Biochemist: The target is a bacterial SMI1/KNR4 family protein, with this sequence: MKPELIKRLNEFLAQNPTLKGKPASEEEIKNAESKLGVKIHDDYKEFIQLFGGAYAGLAIHAFSNGSSIGNETVIELTTRSRELFNNNNVFPEINQCYVIADDGSGNPIAISANEEILLFDYDTEEKKVLSESFEKLIEDNFSEW

The starting minibinder has this sequence: MKEIEEALEALAEELREAQEIFSDFMANPTDLEEYREFRESRREAYEAYRLAIRLMFELNRQQ

In silico complex, binder last:
């Protein structure tokens, strides 16, 4: 991720410590990749290794989240979304993604195998590309902070 | 200065309460109709949460 963006995130989270989690370990990342059958991509990996689950214009989930983020890990969010969608025979693409956030209405925001950020909008039955990368997602959501 | 600190404390408590609402809401949806029933309430709690964070940020900037 761009050093200027990391610097802004550091400054914000230092002033708001309940919005920052514990840095993710390489072991936690490898465990999640194995459990979920995905590759955890470099920008998200760097973010969670610096900040854990943290607020960056939206609440990003990892393995150890800030107390104001929520206790759900990226593993739990992904597993719940996969179970819900598979049980209802919708959005089979979720099985190749990992869920890092939601849109406020409970629709999952996920990282795909090609590093695009997808919104799975269940009410409209649309899968949308929110962003071409995790860094761009954060830039867009953290721009006013 | 003391008034700003008290306001930040109140906002931190609101964030904690909003987070409890989010956590309770996210527990164990088993089908899409049950999931839909929680959505409006979750959206309202999430918007309150985001507002509280934005207010905290603005107060911190004034220092």
């Amino acid at each position: 991720m761009k050093p200027e963006l990391i610097k802004r995130l550091n400054e914000f989270l230092a002033q708001n410590p309940t919005l920052k989690g514990k840095p993710a370990s390489e072991e936690e990342i490898k465990n999640a990749e194995s459990k979920l059958g995905v590759k955890i991509h470099d920008d998200y990996k760097e973010f969670i290794q610096l900040f854990g689950g943290a607020y960056a214009g939206l609440a990003i989930h990892a393995f150890s989240n800030g107390s104001s983020i929520g206790n759900e890990t990226v593993i739990e969010l992904t597993t719940r979304s996969r179970e819900l969608f598979n049980n209802n025979n919708v959005f089979p693409e979720i099985n190749q993604c990992y869920v890092i956030a939601d849109d406020g209405s409970g629709n999952p925001i996920a990282i795909s195998a090609n590093e695009e950020i997808l919104l799975f909008d269940y009410d409209t039955e649309e899968k949308k590309v929110l962003s071409e990368s995790f860094e761009k997602l954060i830039e867009d959501n953290f721009s006013e902070w | 200065m003391k008034e700003i600190e008290e306001a930040l404390e109140a906002l931190a408590e609101e964030l904690r309460e909003a987070q409890e609402i989010f956590s309770d809401f996210m527990a164990n949806p088993t089908d899409l109709e049950e999931y839909r029933e929680f959505r409006e309430s979750r959206r309202e709690a999430y918007e309150a949460y985001r507002l509280a964070i934005r207010l905290m940020f603005e107060l911190n900037r004034q220092q």

Structural biologist: All structures and binding outcomes here are computed predictions, with no experiment behind them.

Biochemist: Is the mutant with binder Leu15 to Tyr a stronger binder than the starting design?

Structural biologist: No, it is predicted to be about equivalent. Leu15, in the first helix, has no steady contact with the target. Tyrosine reaches far enough to hydrogen-bond to the backbone of target Ile69, but binder Met56 loses its contact with target Asn16. The starting design remains our baseline.

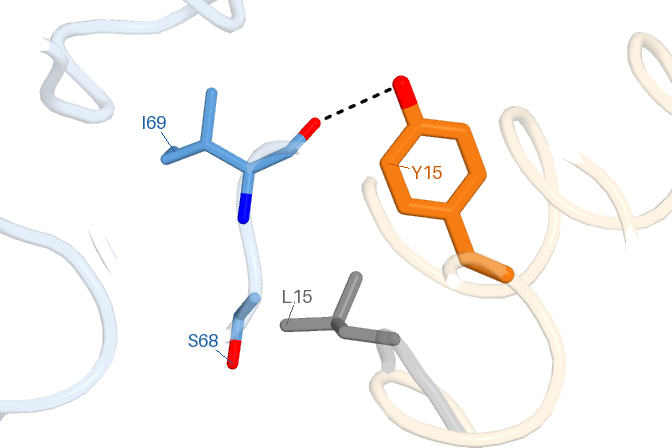
Leu15 to Tyr, with the old binder laid onto the new pose, the old side chain in gray, the new in orange, and target Ser68 and Ile69 in blue. In every panel, a dashed line is a polar contact in that particular model; the discussion ignores those that don't recur across predictions.

Biochemist: How would you classify the effect on binding of Asp24 to Arg with Phe57 to Trp?

Structural biologist: Predicted binding increases, and this mutant becomes the baseline. Neither residue at position 24 makes a lasting contact. In the second helix, Trp57 keeps the phenylalanine's packing against target Phe12 and Trp145 and adds Gln15. The larger ring plausibly covers this aromatic patch better, though neither substitution can be credited separately.

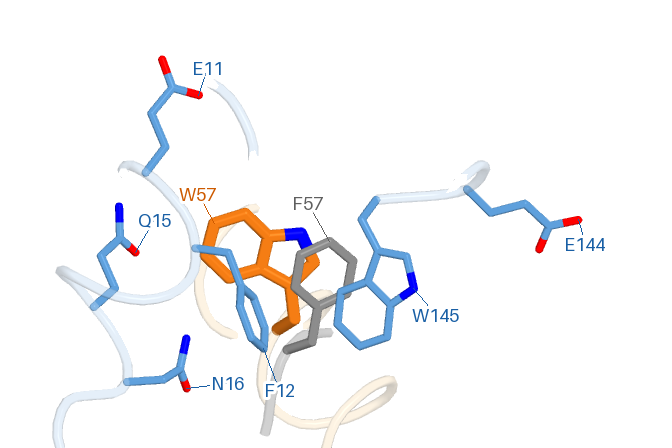
Phe57 to Trp, near target Phe12, Gln15 and Trp145.

Biochemist: Suppose Arg42 to Ile and Ile53 to Glu were present. Would this be a poorer binder?

Structural biologist: Yes, a far poorer one in the prediction, with no reliable placement on the target. In the baseline, Arg42 forms a salt bridge with target Asp102, while Ile53 rests against target Phe12, Leu19, Tyr55 and Trp145. Removing the charge pair and putting a carboxylate into a hydrophobic patch could each be costly.

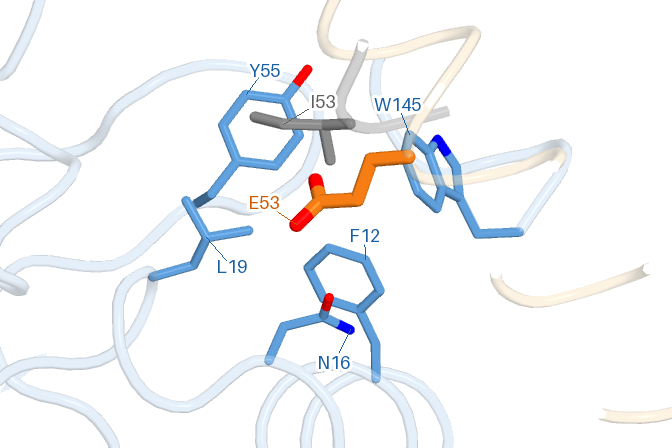
Ile53 to Glu, laid onto the earlier pose beside target Phe12, Leu19, Tyr55 and Trp145.

Biochemist: Is complex formation favoured or disfavoured by Tyr35 to Arg with Arg39 to Lys?

Structural biologist: Neither, as modelled, so the baseline stays. Arg35 keeps the tyrosine's contact with target Tyr122 and adds Leu84. Lys39 preserves the salt bridge to target Asp123 but loses hydrogen bonds to Ser105 and Asn107. The binder shifts and its Leu32 joins the interface, so gains may offset losses.

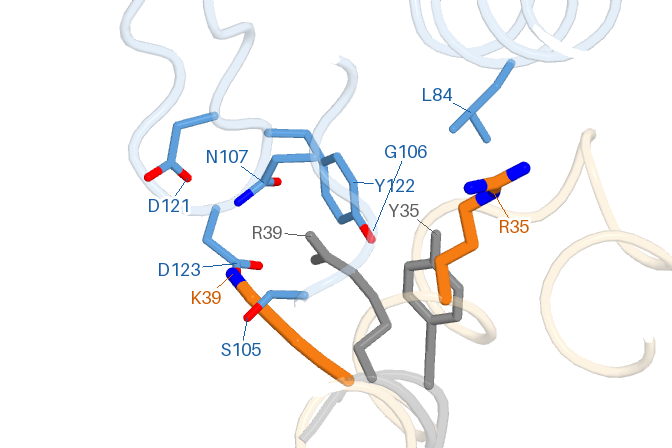
Tyr35 to Arg and Arg39 to Lys, with target Leu84, Ser105, Asn107, Tyr122 and Asp123.

Biochemist: Would you expect the Arg42 to Lys mutant to bind less well than the baseline?

Structural biologist: Yes, weaker binding is expected. Lysine still pairs with target Asp102, but loses arginine's packing and backbone hydrogen bond at target Gly104. Charge alone seems insufficient here: the broad guanidinium group can engage the acid and the nearby backbone at once.

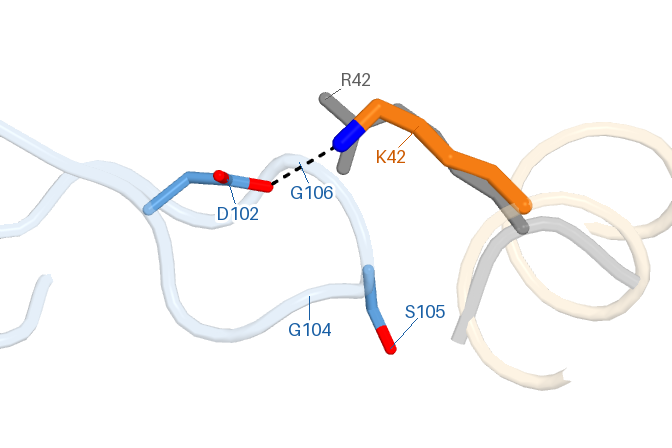
Arg42 to Lys, beside target Asp102 and Gly104.

Biochemist: Does Tyr46 to His make a stronger binder?

Structural biologist: No, a weaker one is predicted. Tyr46 hydrogen-bonds to the backbone of target Ala59 and lies against Asp103 and Gly104. Histidine keeps only the Gly104 contact, and the binder moves. The shorter side chain probably cannot span the same surface.

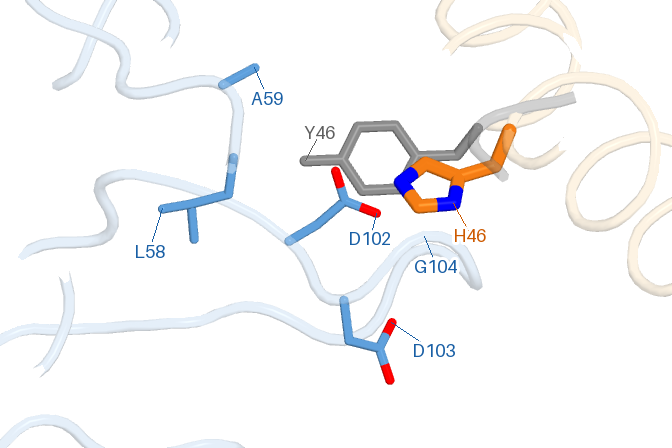
Tyr46 to His, with target Ala59, Asp103 and Gly104.

Biochemist: With Tyr49 to Gln and Asn60 to Lys, is binding increased, decreased or unchanged?

Structural biologist: Greatly increased in the prediction, and both substitutions enter the baseline. Gln49 gives up the ring's packing on target Tyr55 and Ser68 but keeps the hydrogen bond to the Ser68 backbone. Where Asn60 only grazes target Gln15, the longer Lys60 hydrogen-bonds to its backbone and to Asn16. The binder also repositions, bringing its first helix into play: Glu9 meets target Thr18, while Glu13 and Arg16 meet target Ser68. That added surface may explain the gain, but either substitution could be responsible.

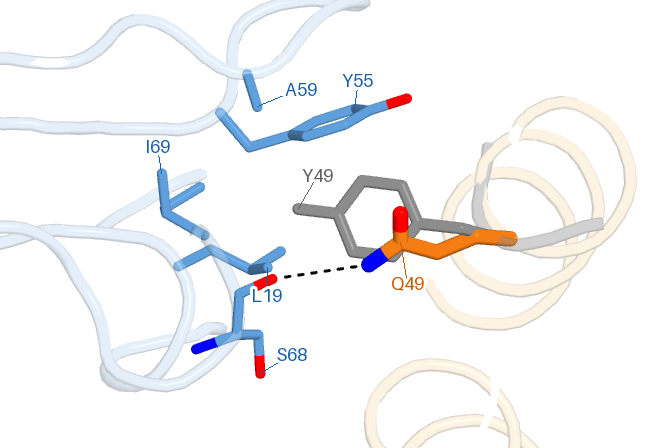
Tyr49 to Gln, near target Tyr55 and Ser68.

Biochemist: Would Arg42 to Ile together with Lys60 to Glu make this a poorer binder?

Structural biologist: Yes, much poorer by prediction, and no trustworthy complex emerges. Isoleucine cannot replace arginine's polar bonds to target Asp102 and Gly104, and glutamate cannot donate lysine's hydrogen bond to the backbone of target Gln15. Either loss might account for the result.

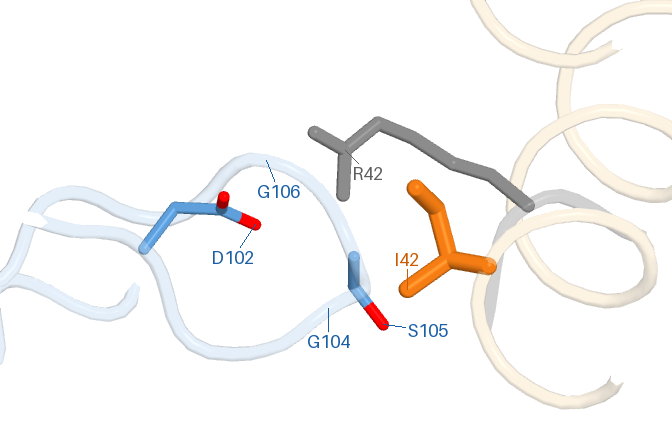
Arg42 to Ile, laid onto the earlier pose beside target Asp102 and Gly104.

Biochemist: Do Glu13 to Asp and Ile53 to Met favour or disfavour the complex?

Structural biologist: They are computed to disfavour it strongly, leaving the binder's position uncertain. Both look conservative, but aspartate may be too short for Glu13's hydrogen bond to target Ser68, and flexible methionine may fit the hydrophobic patch less well than branched isoleucine.

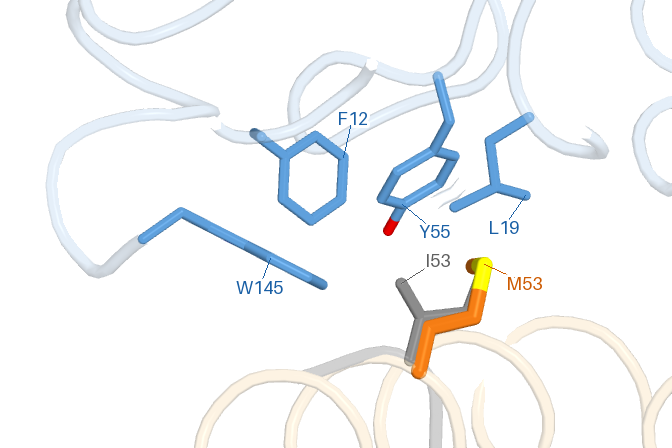
Ile53 to Met, with target Phe12, Leu19, Tyr55 and Trp145.

Biochemist: Should I anticipate weaker binding from Glu13 to Lys with Gln49 to Pro?

Structural biologist: Yes, far weaker binding is predicted, again without a dependable pose. Both original residues hydrogen-bond to target Ser68. Lysine reverses the charge at 13, while proline removes the side-chain amide at 49 and may distort the second helix.

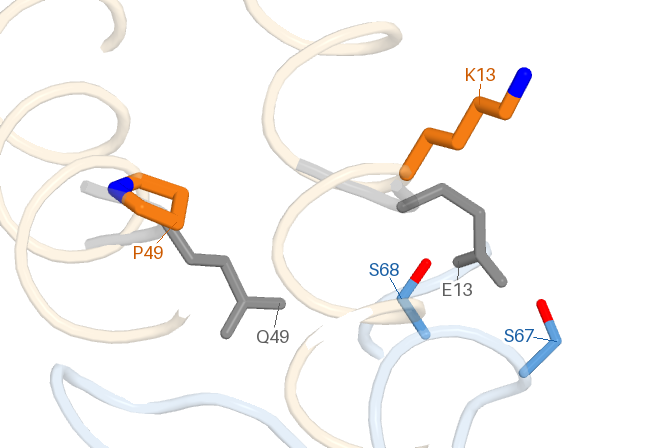
Glu13 to Lys and Gln49 to Pro, near target Ser67 and Ser68.

Biochemist: Is the Arg43 to Ile mutant stronger than the baseline?

Structural biologist: Yes, it is predicted to be stronger, and it becomes the baseline. Arg43 makes backbone hydrogen bonds with target Asp103 and Gly104, whereas isoleucine simply rests against Ser105. Binder Glu13 loses its hydrogen bond to target Ser68, but binder Glu9, Arg16 and Arg42 gain contacts with target Thr18, Ile69 and Ser105, respectively. A compact side chain may let both helices settle better.

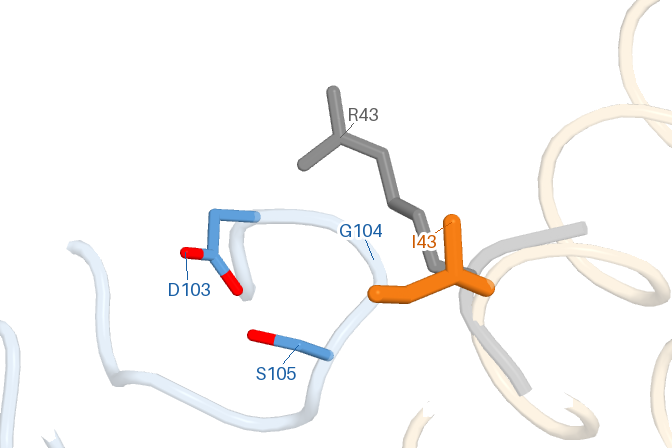
Arg43 to Ile, beside target Asp103, Gly104 and Ser105.

Biochemist: How would you classify Pro29 to Thr with Arg39 to Lys?

Structural biologist: Predicted binding is essentially unchanged, so neither is kept. Position 29, in the binder's loop, makes no steady target contact either way. Lys39 reproduces arginine's contact with target Ser105 and its salt bridge to Asp123, suggesting that either positive residue can serve.

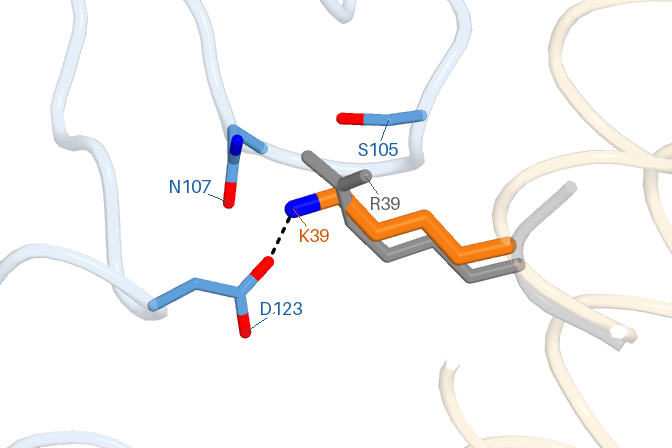
Arg39 to Lys, with target Ser105, Asn107 and Asp123.

Biochemist: Suppose the binder carried Tyr35 to Arg and Tyr46 to His. Would it be poorer?

Structural biologist: Yes, far poorer as modelled. In this baseline Tyr35 hydrogen-bonds to target Asp123. Arginine makes a salt bridge there and bonds to Gly106 and Asn107, while His46 retains the contact with target Gly104. Despite these local gains, binder Glu9 lets go of target Thr18, and binder Glu13 loses its hydrogen bond to target Ser67, which may matter more.

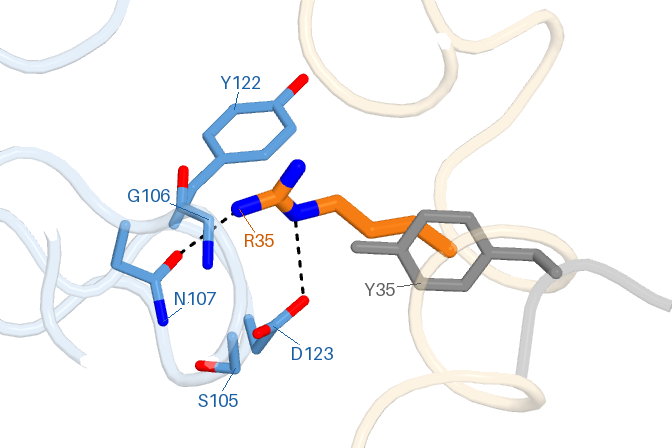
Tyr35 to Arg, among target Gly106, Asn107, Tyr122 and Asp123.

Biochemist: Is the complex favoured or disfavoured by Glu17 to Leu with Tyr35 to Arg?

Structural biologist: Strongly disfavoured in the prediction. Position 17 has no lasting target contact before or after. Arg35 finds much the same partners as in the previous mutant, and the same first-helix contacts disappear. Since Arg35 is tolerated alongside Lys39 in an earlier baseline, any cost it carries seems to depend on the surrounding sequence.

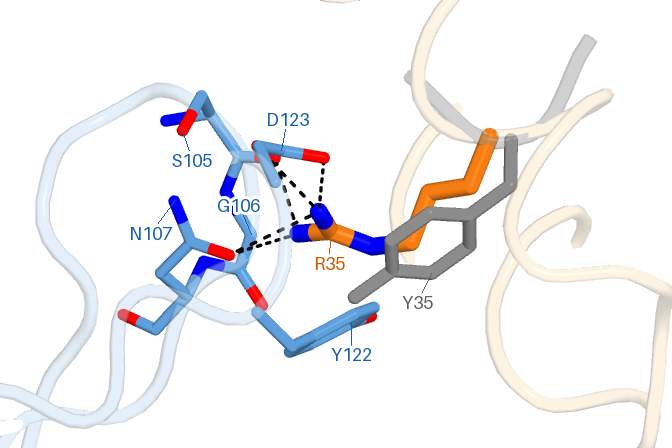
Tyr35 to Arg, with the old binder laid onto the new pose near target Gly106, Asn107, Tyr122 and Asp123.

Biochemist: Would you anticipate weaker binding from Arg39 to Lys with Tyr46 to His?

Structural biologist: Yes, much weaker binding is expected. Lys39 keeps the salt bridge to target Asp123 and adds hydrogen bonds to Ser105, and His46 still touches target Gly104. Yet the binder shifts, and its Glu9 and Glu13 lose their hydrogen bonds. Histidine is the likelier cause, given its earlier result alone.

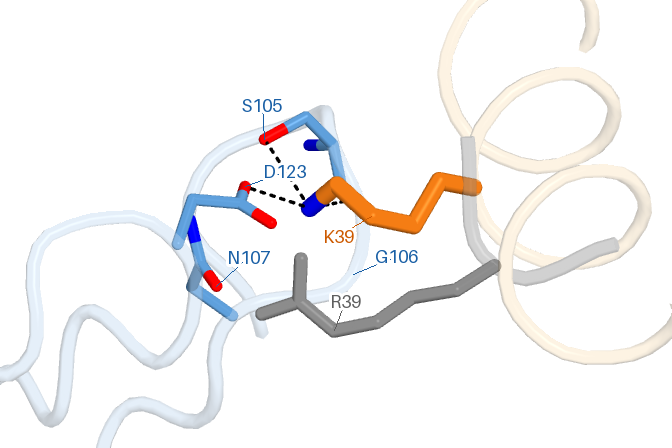
Arg39 to Lys, with the old binder laid onto the new pose near target Ser105 and Asp123.

Biochemist: Does Arg50 to Glu give a stronger binder than the baseline?

Structural biologist: No, a far weaker one is predicted. Arg50 hydrogen-bonds to the backbone of target Gly57 and lies against Trp145. Glutamate only brushes target Tyr55 and Trp145, and the binder moves, making new contacts elsewhere but losing the bonds from its Glu9 and Glu13. The site appears to suit a long, positive hydrogen-bond donor.

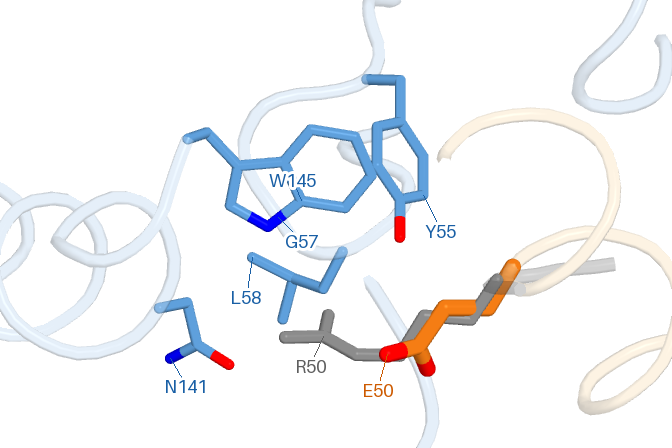
Arg50 to Glu, beside target Tyr55, Gly57 and Trp145.

Biochemist: Is binding increased, decreased or unchanged by Tyr35 to Leu with Arg39 to Lys?

Structural biologist: Computed binding decreases sharply. Lys39 still pairs with target Asp123, but leucine lacks tyrosine's hydrogen bond to that residue and only skims target Leu84 and Gly106. The pose changes, and binder Glu9 and Glu13 again lose their bonds. Because Lys39 is tolerated elsewhere, I suspect Leu35, though this mutant does not isolate it.

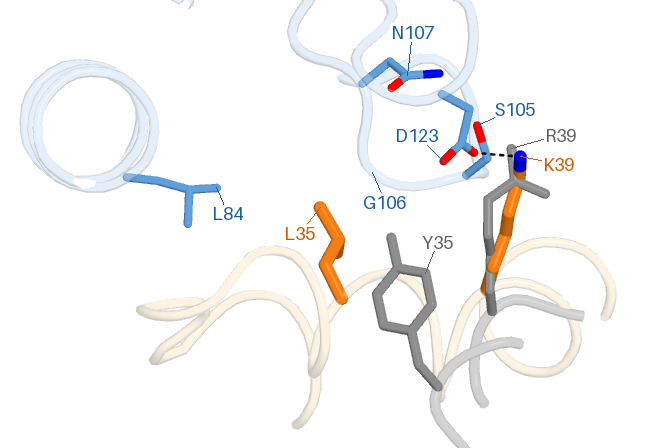
Tyr35 to Leu and Arg39 to Lys, with target Leu84, Ser105, Gly106 and Asp123.

Biochemist: Which design is best overall?

Structural biologist: The one carrying Asp24 to Arg, Arg43 to Ile, Tyr49 to Gln, Phe57 to Trp and Asn60 to Lys. It is predicted to bind far better than the start, with a confidently modelled interface. Its sequence is: MKEIEEALEALAEELREAQEIFSRFMANPTDLEEYREFRESRIEAYEAQRLAIRLMWELKRQQ

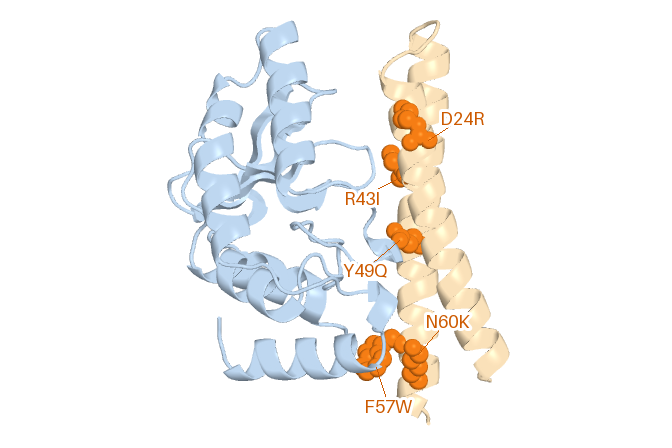
The whole final complex, with the target pale blue, the binder pale orange and the side chains that differ from the start as orange spheres.

Biochemist: What does this target want from a binder?

Structural biologist: The predictions favour a second helix that joins an acidic region of the target to a hydrophobic patch. At the acidic end, they favour binder Arg42 against target Asp102 and Gly104, with binder Tyr35 and a positive residue at 39 facing target Asp123. A compact Ile43 and an aromatic Tyr46 lie along the target loop at Gly104 and Ser105.

Toward the other end, they favour binder Ile53 and Trp57 over the patch formed by target Phe12, Leu19, Tyr55 and Trp145. Around it, binder Gln49, Arg50, Arg54 and Lys60 offer long polar side chains to the target backbone. From the first helix, Glu9 reaches target Thr18, while Glu13 and Arg16 engage the target stretch from Ser67 to Gly70. Several of these preferences rest only on paired substitutions or modelled contacts.

The clearest things to avoid are lysine at 42, histidine at 46 and glutamate at 50. Paired substitutions also argue against replacing Ile53 or Tyr35, or putting proline at 49. Above all, the predictions favour keeping both helices seated, since extra local bonds do not appear to compensate for losing the contacts of binder Glu9 and Glu13.